# A Minibinder for the Polymerase V Autoproteolytic Subunit

## Starting design

The target is the translesion error-prone DNA polymerase V autoproteolytic subunit from Halomonadaceae; the sequence used may be one domain of it. Structures and outcomes alike are computed here; nothing was measured in an assay.

Target sequence: MRLIDQHPMTVDPPRRSIPWAIFHVRAGLAGFPSPAQDYDGGSIDLNEQLIPHPTATFMFTAQGDSMSRADGSGICNGDRLLVDRSLDATHGDIVVAVVDGELVVKELRTKGGRPALHSANTCYAPIPLLDRDVQIWGVVTNVLRTLRR

The starting design is a helical minibinder of 81 residues.

Starting design: SETRLERAVRDQAEAMGLSDEEAERYRRRAKELLSSPELMEELFERVQAAHAQGEGPDAAGEAGLSPEDRFLNRLFQNMLQ

This is the structural model for those sequences.
Amino acid sequence: MRLIDQHPMTVDPPRRSIPWAIFHVRAGLAGFPSPAQDYDGGSIDLNEQLIPHPTATFMFTAQGDSMSRADGSGICNGDRLLVDRSLDATHGDIVVAVVDGELVVKELRTKGGRPALHSANTCYAPIPLLDRDVQIWGVVTNVLRTLRR
Amino acid sequence: SETRLERAVRDQAEAMGLSDEEAERYRRRAKELLSSPELMEELFERVQAAHAQGEGPDAAGEAGLSPEDRFLNRLFQNMLQ
Repeated sequence: MRLIDQHPMTVDPPRRSIPWAIFHVRAGLAGFPSPAQDYDGGSIDLNEQLIPHPTATFMFTAQGDSMSRADGSGICNGDRLLVDRSLDATHGDIVVAVVDGELVVKELRTKGGRPALHSANTCYAPIPLLDRDVQIWGVVTNVLRTLRR
Repeated sequence: SETRLERAVRDQAEAMGLSDEEAERYRRRAKELLSSPELMEELFERVQAAHAQGEGPDAAGEAGLSPEDRFLNRLFQNMLQ
């Protein structure tokens, strides 16, 4: 489970280990997992679990509400985003992009019509990709939100 | 008539107590980085390297950054919408 991360995205961060007894808990399955089945005998390095490409992964802080949904899903103001520049963006990915010289986070949609960047918040209009200066900078792989300070 | 970039630069420069000449220099640099994904990546690589060398929380992560890199990192972190 994610705790407060005070040192995001260092190239060689100090290792921090969290016991992960709940790693294999599955909803709706019979039986309680035993410690031996759920444990690898050690701790979890969150960098290894969340960041397969550490030299290509960067952290941003989201501003505003364009990617938030009323049910609390999506990306909210103040969320930290892990962004991987080694991934090719595909339909459905959340991306960090530069659009007309502005830095944005949106959902890339390239199927079923005109390609565009969409906001999860329906109060915001899609940004069409045609006839626009758009650069996809990287793919958002994780949203990290601090719930208690 | 003020663009979003110009407003963000002005607000960040004011927060950091920069002169108008420094702010204009950094605005031009920010525009270059927004036009080049590689330059922006190089900035954030330097930020990550500085954090790896820092001791203690928060402000230590910026201690090894040049004034320009510190400004640009804060600017782009606050612009993402």

The modelling gave this design no reliable placement on the target, so its contacts cannot be described. Each mutant below was made from the best design so far and compared with it.

## 1. H51F + E55P

The first mutant exchanged H51, in helix 3, for phenylalanine and E55, in a loop, for proline. It was predicted to bind more tightly than the starting design, and both mutations were carried forward. The new design had a dependable modelled pose, yet neither F51 nor P55 kept a steady contact with the target. The gain may therefore come from within the binder, perhaps because proline stiffens a loop, but the contacts do not show this.

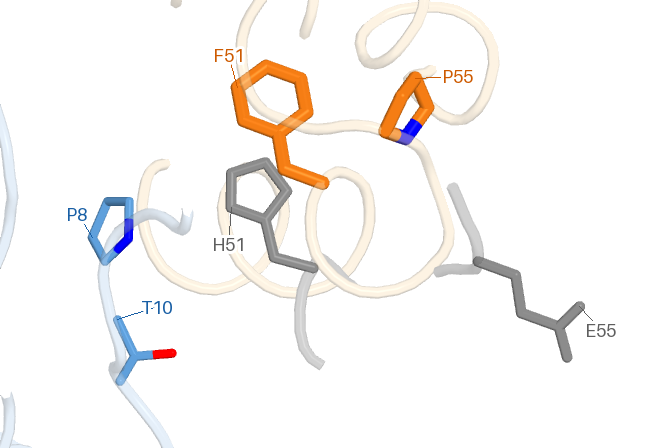
H51F and E55P in close-up, with target residues P8 and T10; old side chains are gray, new ones orange and target residues blue. These views use one predicted model apiece and draw its polar contacts as dashes; the description keeps to bonds found in a majority of the models.

## 2. Q77A + L80V

This mutant shortened two residues near the binder's C-terminal end: Q77 in helix 4 and L80 in the loop after it. It was far inferior by the score and was set aside. In the best design so far, the Q77 side chain hydrogen-bonded to the backbone of the target's M59 and T61 and lay against F60. L80 sat among the target's F60, V96, L103, V104 and V105, and its backbone paired with that of Q63. The mutant had no reliable pose. Alanine cannot replace glutamine's side-chain hydrogen bonds, which may have contributed, but the two mutations were not separated.

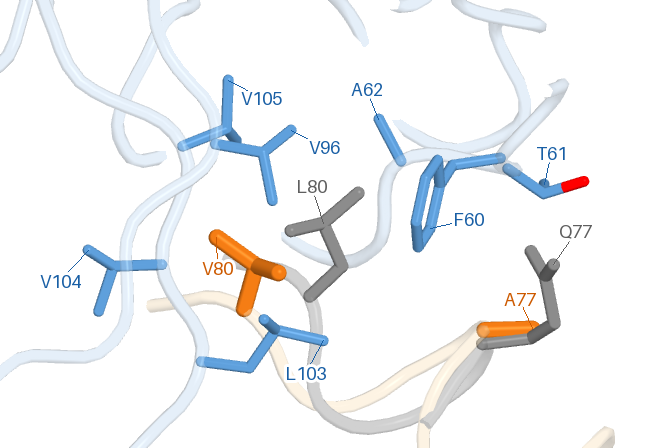
Q77A and L80V laid onto the earlier design's pose, near target residues F60, V96, L103, V104 and V105.

## 3. Y26F + E41D

Here Y26 in helix 2 lost its hydroxyl, and E41 in helix 3 became the shorter acid, aspartate. The mutant was computed to be unfavorable, and the best design so far stayed in place. Y26 had no steady target contact. E41 formed a salt bridge with the target's R85 and also rested against F58. Aspartate keeps the charge but has less reach, a possible reason for the loss, although no trustworthy pose was available to check it.

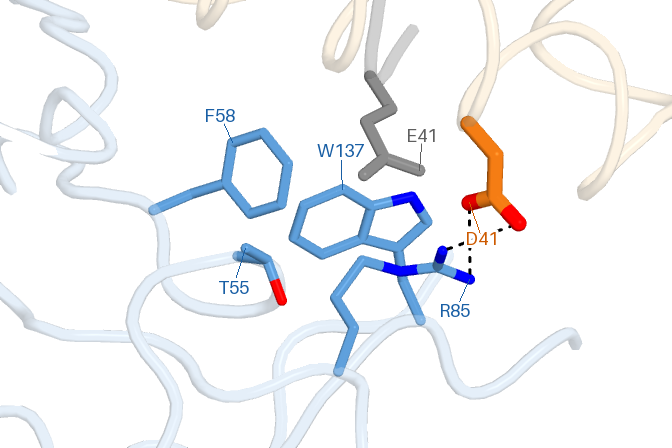
E41D in close-up, with target residues T55, F58, R85 and W137.

## 4. Q48N + L80E + Q81N

Three positions changed: Q48 in helix 3, and L80 and Q81 in the C-terminal loop. The mutant was predicted to bind far more weakly and was not kept. Q48 had lain against the target's F58, L80 had filled its greasy pocket, and the backbone of Q81 had hydrogen-bonded to S66 and K106. L80E is the most drastic change on paper, since it would put a negative charge among F60, V96, L103, V104 and V105. That is an inference; the trial does not isolate it.

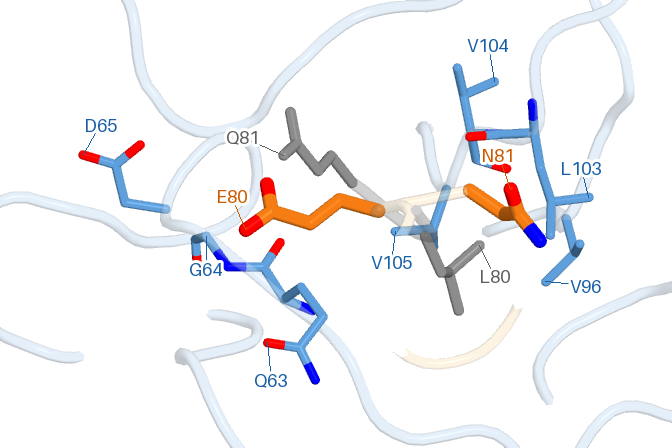
L80E and Q81N laid onto the earlier design's pose, near target residues Q63, V96, L103, V104 and V105.

## 5. A15L + E41D

A15L enlarged a helix 1 residue with no steady target contact, and E41D again shortened the acid facing R85. The pair was expected to reduce affinity, so neither mutation was retained. The loss may again reflect the shorter reach of aspartate toward R85, but a larger leucine could also have disturbed the binder itself. With no confident placement for the mutant, the contacts cannot decide between them.

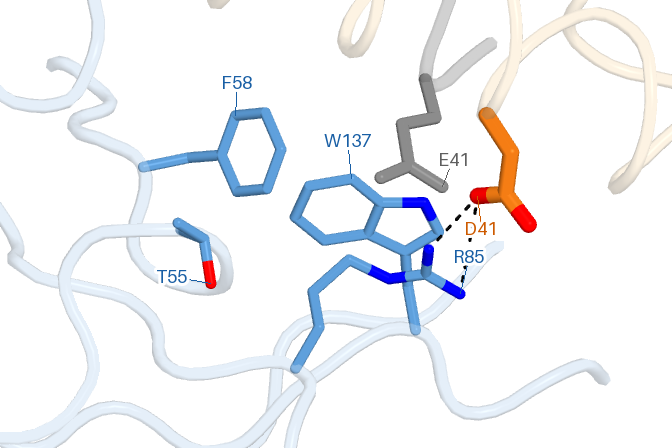
E41D in close-up, with target residues T55, F58, R85 and W137.

## 6. Q77I + Q81L

Both glutamines at the C-terminal end were replaced by greasy side chains. By the score this mutant was far inferior, and the best design so far was unchanged. Isoleucine at 77 cannot make the side-chain hydrogen bonds that Q77 made to the backbone of the target's M59 and T61, which may be part of the cost. Q81 had bonded to S66 and K106 through its backbone, so the leucine side chain would not remove those contacts directly.

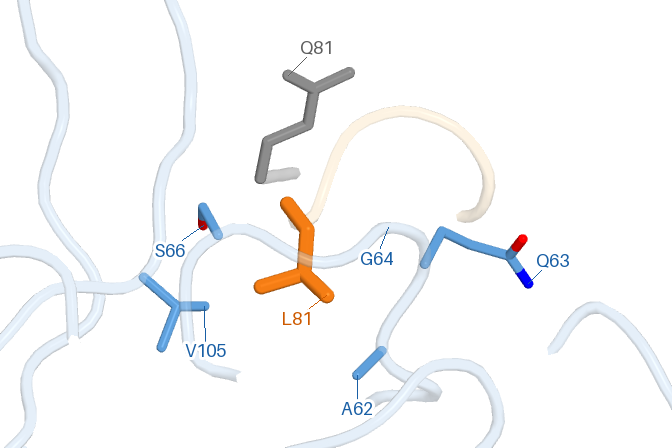
Q81L in close-up, with target residues A62, Q63, G64, S66 and V105.

## 7. G61A + Q77A + L80V

The pair Q77A and L80V returned, joined by G61A in a loop. This mutant was predicted to bind about as well as the best design so far, which remained the reference. V80 kept all of L80's contacts, and A77 held a backbone-to-backbone hydrogen bond with the target's T61. The pose moved: the binder's L34 gained packing on G101 and L103, while M40 lost its contact with W137. Since mutant 2 lacked only G61A, that mutation made the difference in this background. Position 61 does not touch the target, so its help may be internal to the binder.

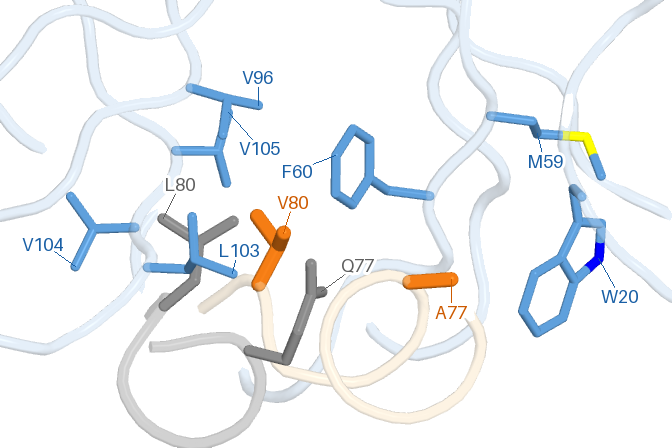
Q77A and L80V in close-up, with target residues M59, F60, V96, L103, V104 and V105.

## 8. E41L + N78Y

E41L removed the acid in helix 3, and N78Y put a large aromatic ring in helix 4. The mutant was computed to be highly unfavorable and was dropped. Leucine cannot form a salt bridge with the target's R85, a likely contributor. N78 had made only a marginal contact with Q63, so the effect of tyrosine there remains unclear.

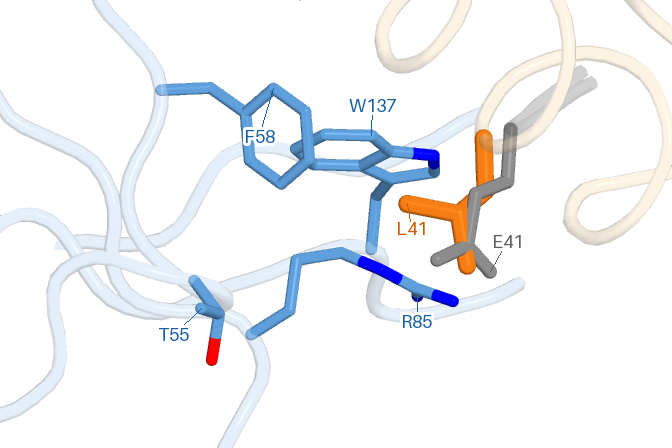
E41L in close-up, with target residues T55, F58, R85 and W137.

## 9. T3R + S35D + E41Y

This mutant combined a new positive charge at T3, a new negative charge at S35 and a tyrosine in place of E41. It was expected to reduce affinity greatly, and none of the three was kept. T3 and S35 had only grazed the target, at E102 and Q135 respectively. Tyrosine at 41 offers an aromatic ring but no negative charge for R85, which may explain part of the loss.

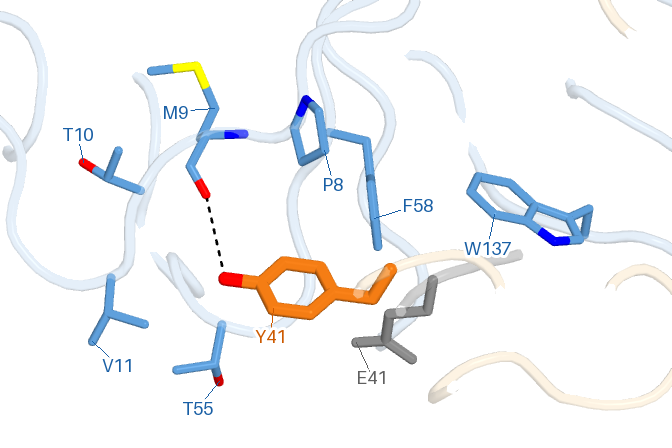
E41Y in close-up, with target residues T10, T55, F58 and W137.

## 10. E41M + E45K

Two acids in helix 3 were replaced, one by methionine and the other by lysine. The mutant was predicted to bind more weakly, so the best design so far stood. E41 had bridged to the target's R85, while E45 had rested against F58. Methionine is uncharged, and lysine adds positive charge to a face that lies near an arginine; either could plausibly hurt.

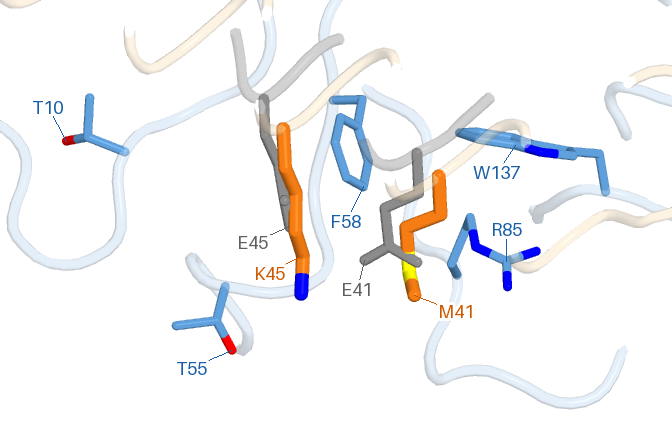
E41M and E45K in close-up, with target residues T10, T55, F58, R85 and W137.

## 11. E41D + Q81L

This pairing joined the shorter acid at 41 with leucine at 81. It was inferior by the score and did not advance. Both changes had appeared before with other partners, and no combination had tested either alone. The reduced reach toward R85 remains a possible cause, while the backbone contacts of Q81 offer no clear explanation for a side-chain effect.

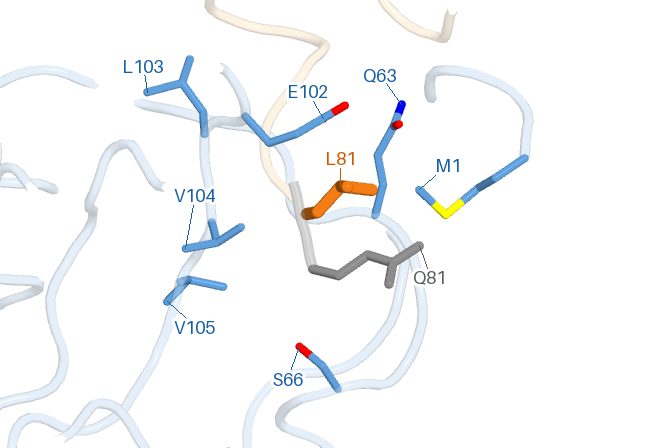
Q81L in close-up, with target residues Q63, S66, E102, L103, V104 and V105.

## 12. R4H + E41D + Q48A

E41D appeared once more, now with R4H in helix 1 and Q48A in helix 3. This mutant was predicted to bind more tightly and became the best design so far, with all three mutations carried forward. R4 had formed a salt bridge with the target's E102; H4 only grazed E102 and Q63. D41 kept its salt bridge with R85. In the shifted pose, the binder's V47 packed on F58 and F51 reached R26. The smaller A48 may have eased a closer approach to F58, but the three mutations cannot be credited separately.

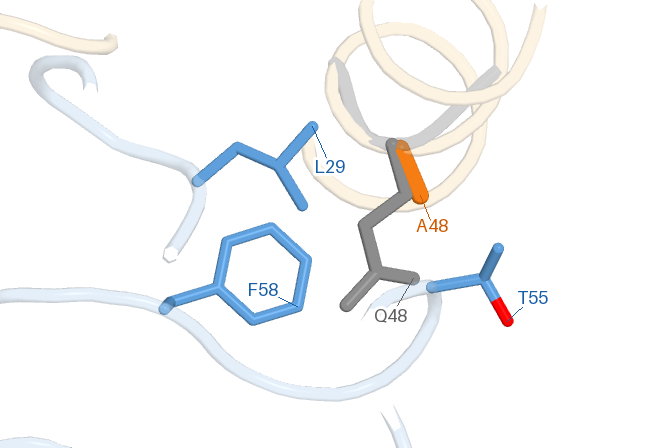
Q48A, with the old binder laid onto the new pose, near target residues L29, T55 and F58.

## 13. Q77A + L80V

The pair from mutant 2 was tried on the new background. It was computed to be favorable, and both mutations joined the best design so far. Before the change, the Q77 side chain touched the target's A27 but no longer hydrogen-bonded to the target's backbone, so alanine had less to lose. The backbone bond to T61 survived. V80 retained every contact of L80, which suggests that a slightly smaller greasy side chain still suits the pocket.

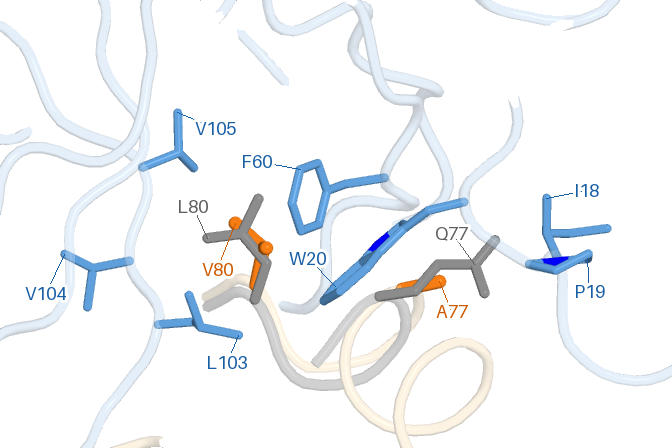
Q77A and L80V in close-up, with target residues W20, F60, L103, V104 and V105.

## 14. A15L + M40F

A15L enlarged helix 1 away from the target, while M40F placed an aromatic ring in helix 3. The mutant was expected to enhance affinity, and both mutations were kept. M40 had barely reached the target's W137, whereas F40 packed on V98, L103 and W137. D41 next to it gained a hydrogen bond to W137. A larger aromatic surface beside a tryptophan is a plausible source of the gain, though A15L may have contributed.

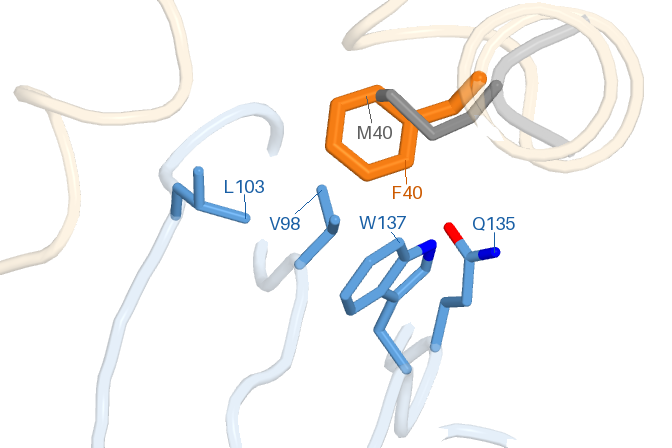
M40F in close-up, with target residues V98, L103, Q135 and W137.

## 15. F40M + A77G

This mutant returned position 40 to methionine and trimmed A77 to glycine. It was inferior by the score, so F40 and A77 stayed. M40 made only slight contact with the target's Q135 and W137, and D41 lost its hydrogen bonds to both. G77 kept the backbone bond to T61. The lost aromatic packing fits the result, but glycine can also loosen a helix.

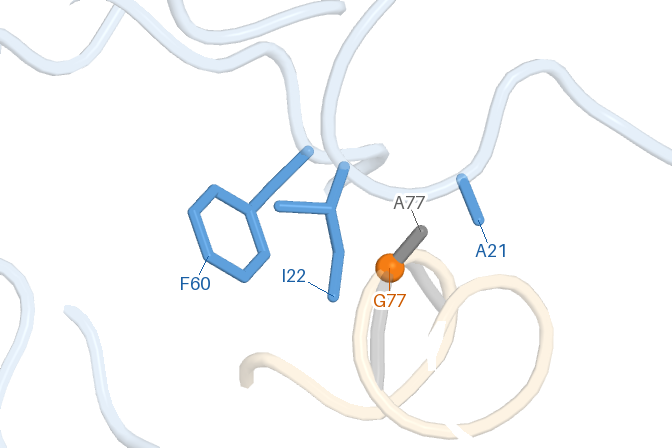
A77G, with the old binder laid onto the new pose, near target residues A21, I22 and F60.

## 16. R28E + D58G

The last mutant reversed a charge in helix 2 and removed one from a loop. It was predicted to bind about equally well, and the best design so far was retained. Neither position had a steady target contact before or after. That may be why so little changed, although the pose did shift.

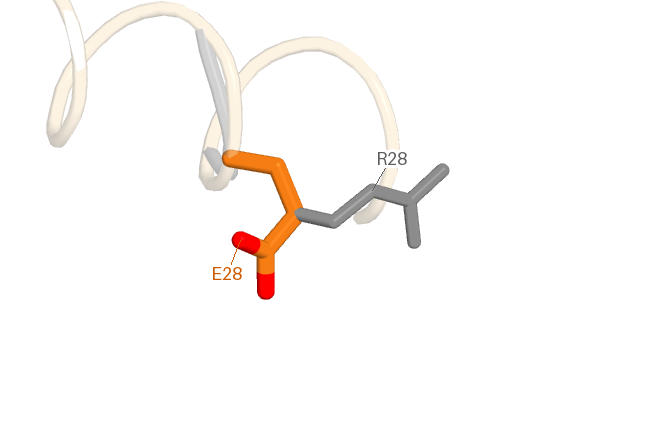
R28E, with the old binder laid onto the new pose; no target residue is close enough to be drawn.

## Final design

The best design overall is mutant 14, predicted to bind far more tightly than the starting design, with a confident interface.

Final design: SETHLERAVRDQAELMGLSDEEAERYRRRAKELLSSPELFDELFERVAAAFAQGPGPDAAGEAGLSPEDRFLNRLFANMVQ

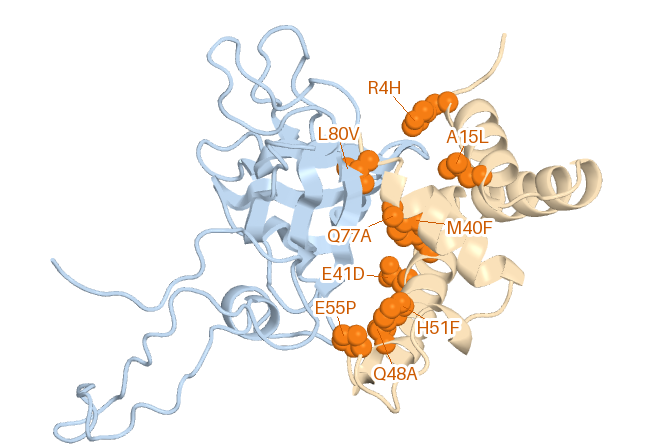
The whole final complex, with the target pale blue, the binder pale orange and the side chains that differ from the start as orange spheres.

## What this target wants from a binder

The predictions favor a greasy contact at the binder's C-terminal end. Position 80 should be leucine or valine, set among the target's F60, V96, L103, V104 and V105; the one mutant with a charge there fared far worse, though other mutations came with it. Position 81 is best left as glutamine, since every mutant that changed it lost ground, always in company. At position 77, alanine served once the background had changed, and the backbone bond to T61 mattered more visibly than the side chain.

Helix 3 carries the other half. Position 40 favors phenylalanine against V98, L103 and W137. Position 41 needs an acid for R85: leucine, methionine and tyrosine all came with losses, while aspartate succeeded only alongside R4H and Q48A. Around F58, small or greasy residues such as A48 and V47 fit the final pose, together with F44, which was never varied. What to avoid is losing the charge at 41 or placing one in the greasy pocket, and judging a mutation apart from its background: the same pair at 77 and 80 failed in one design and helped in another.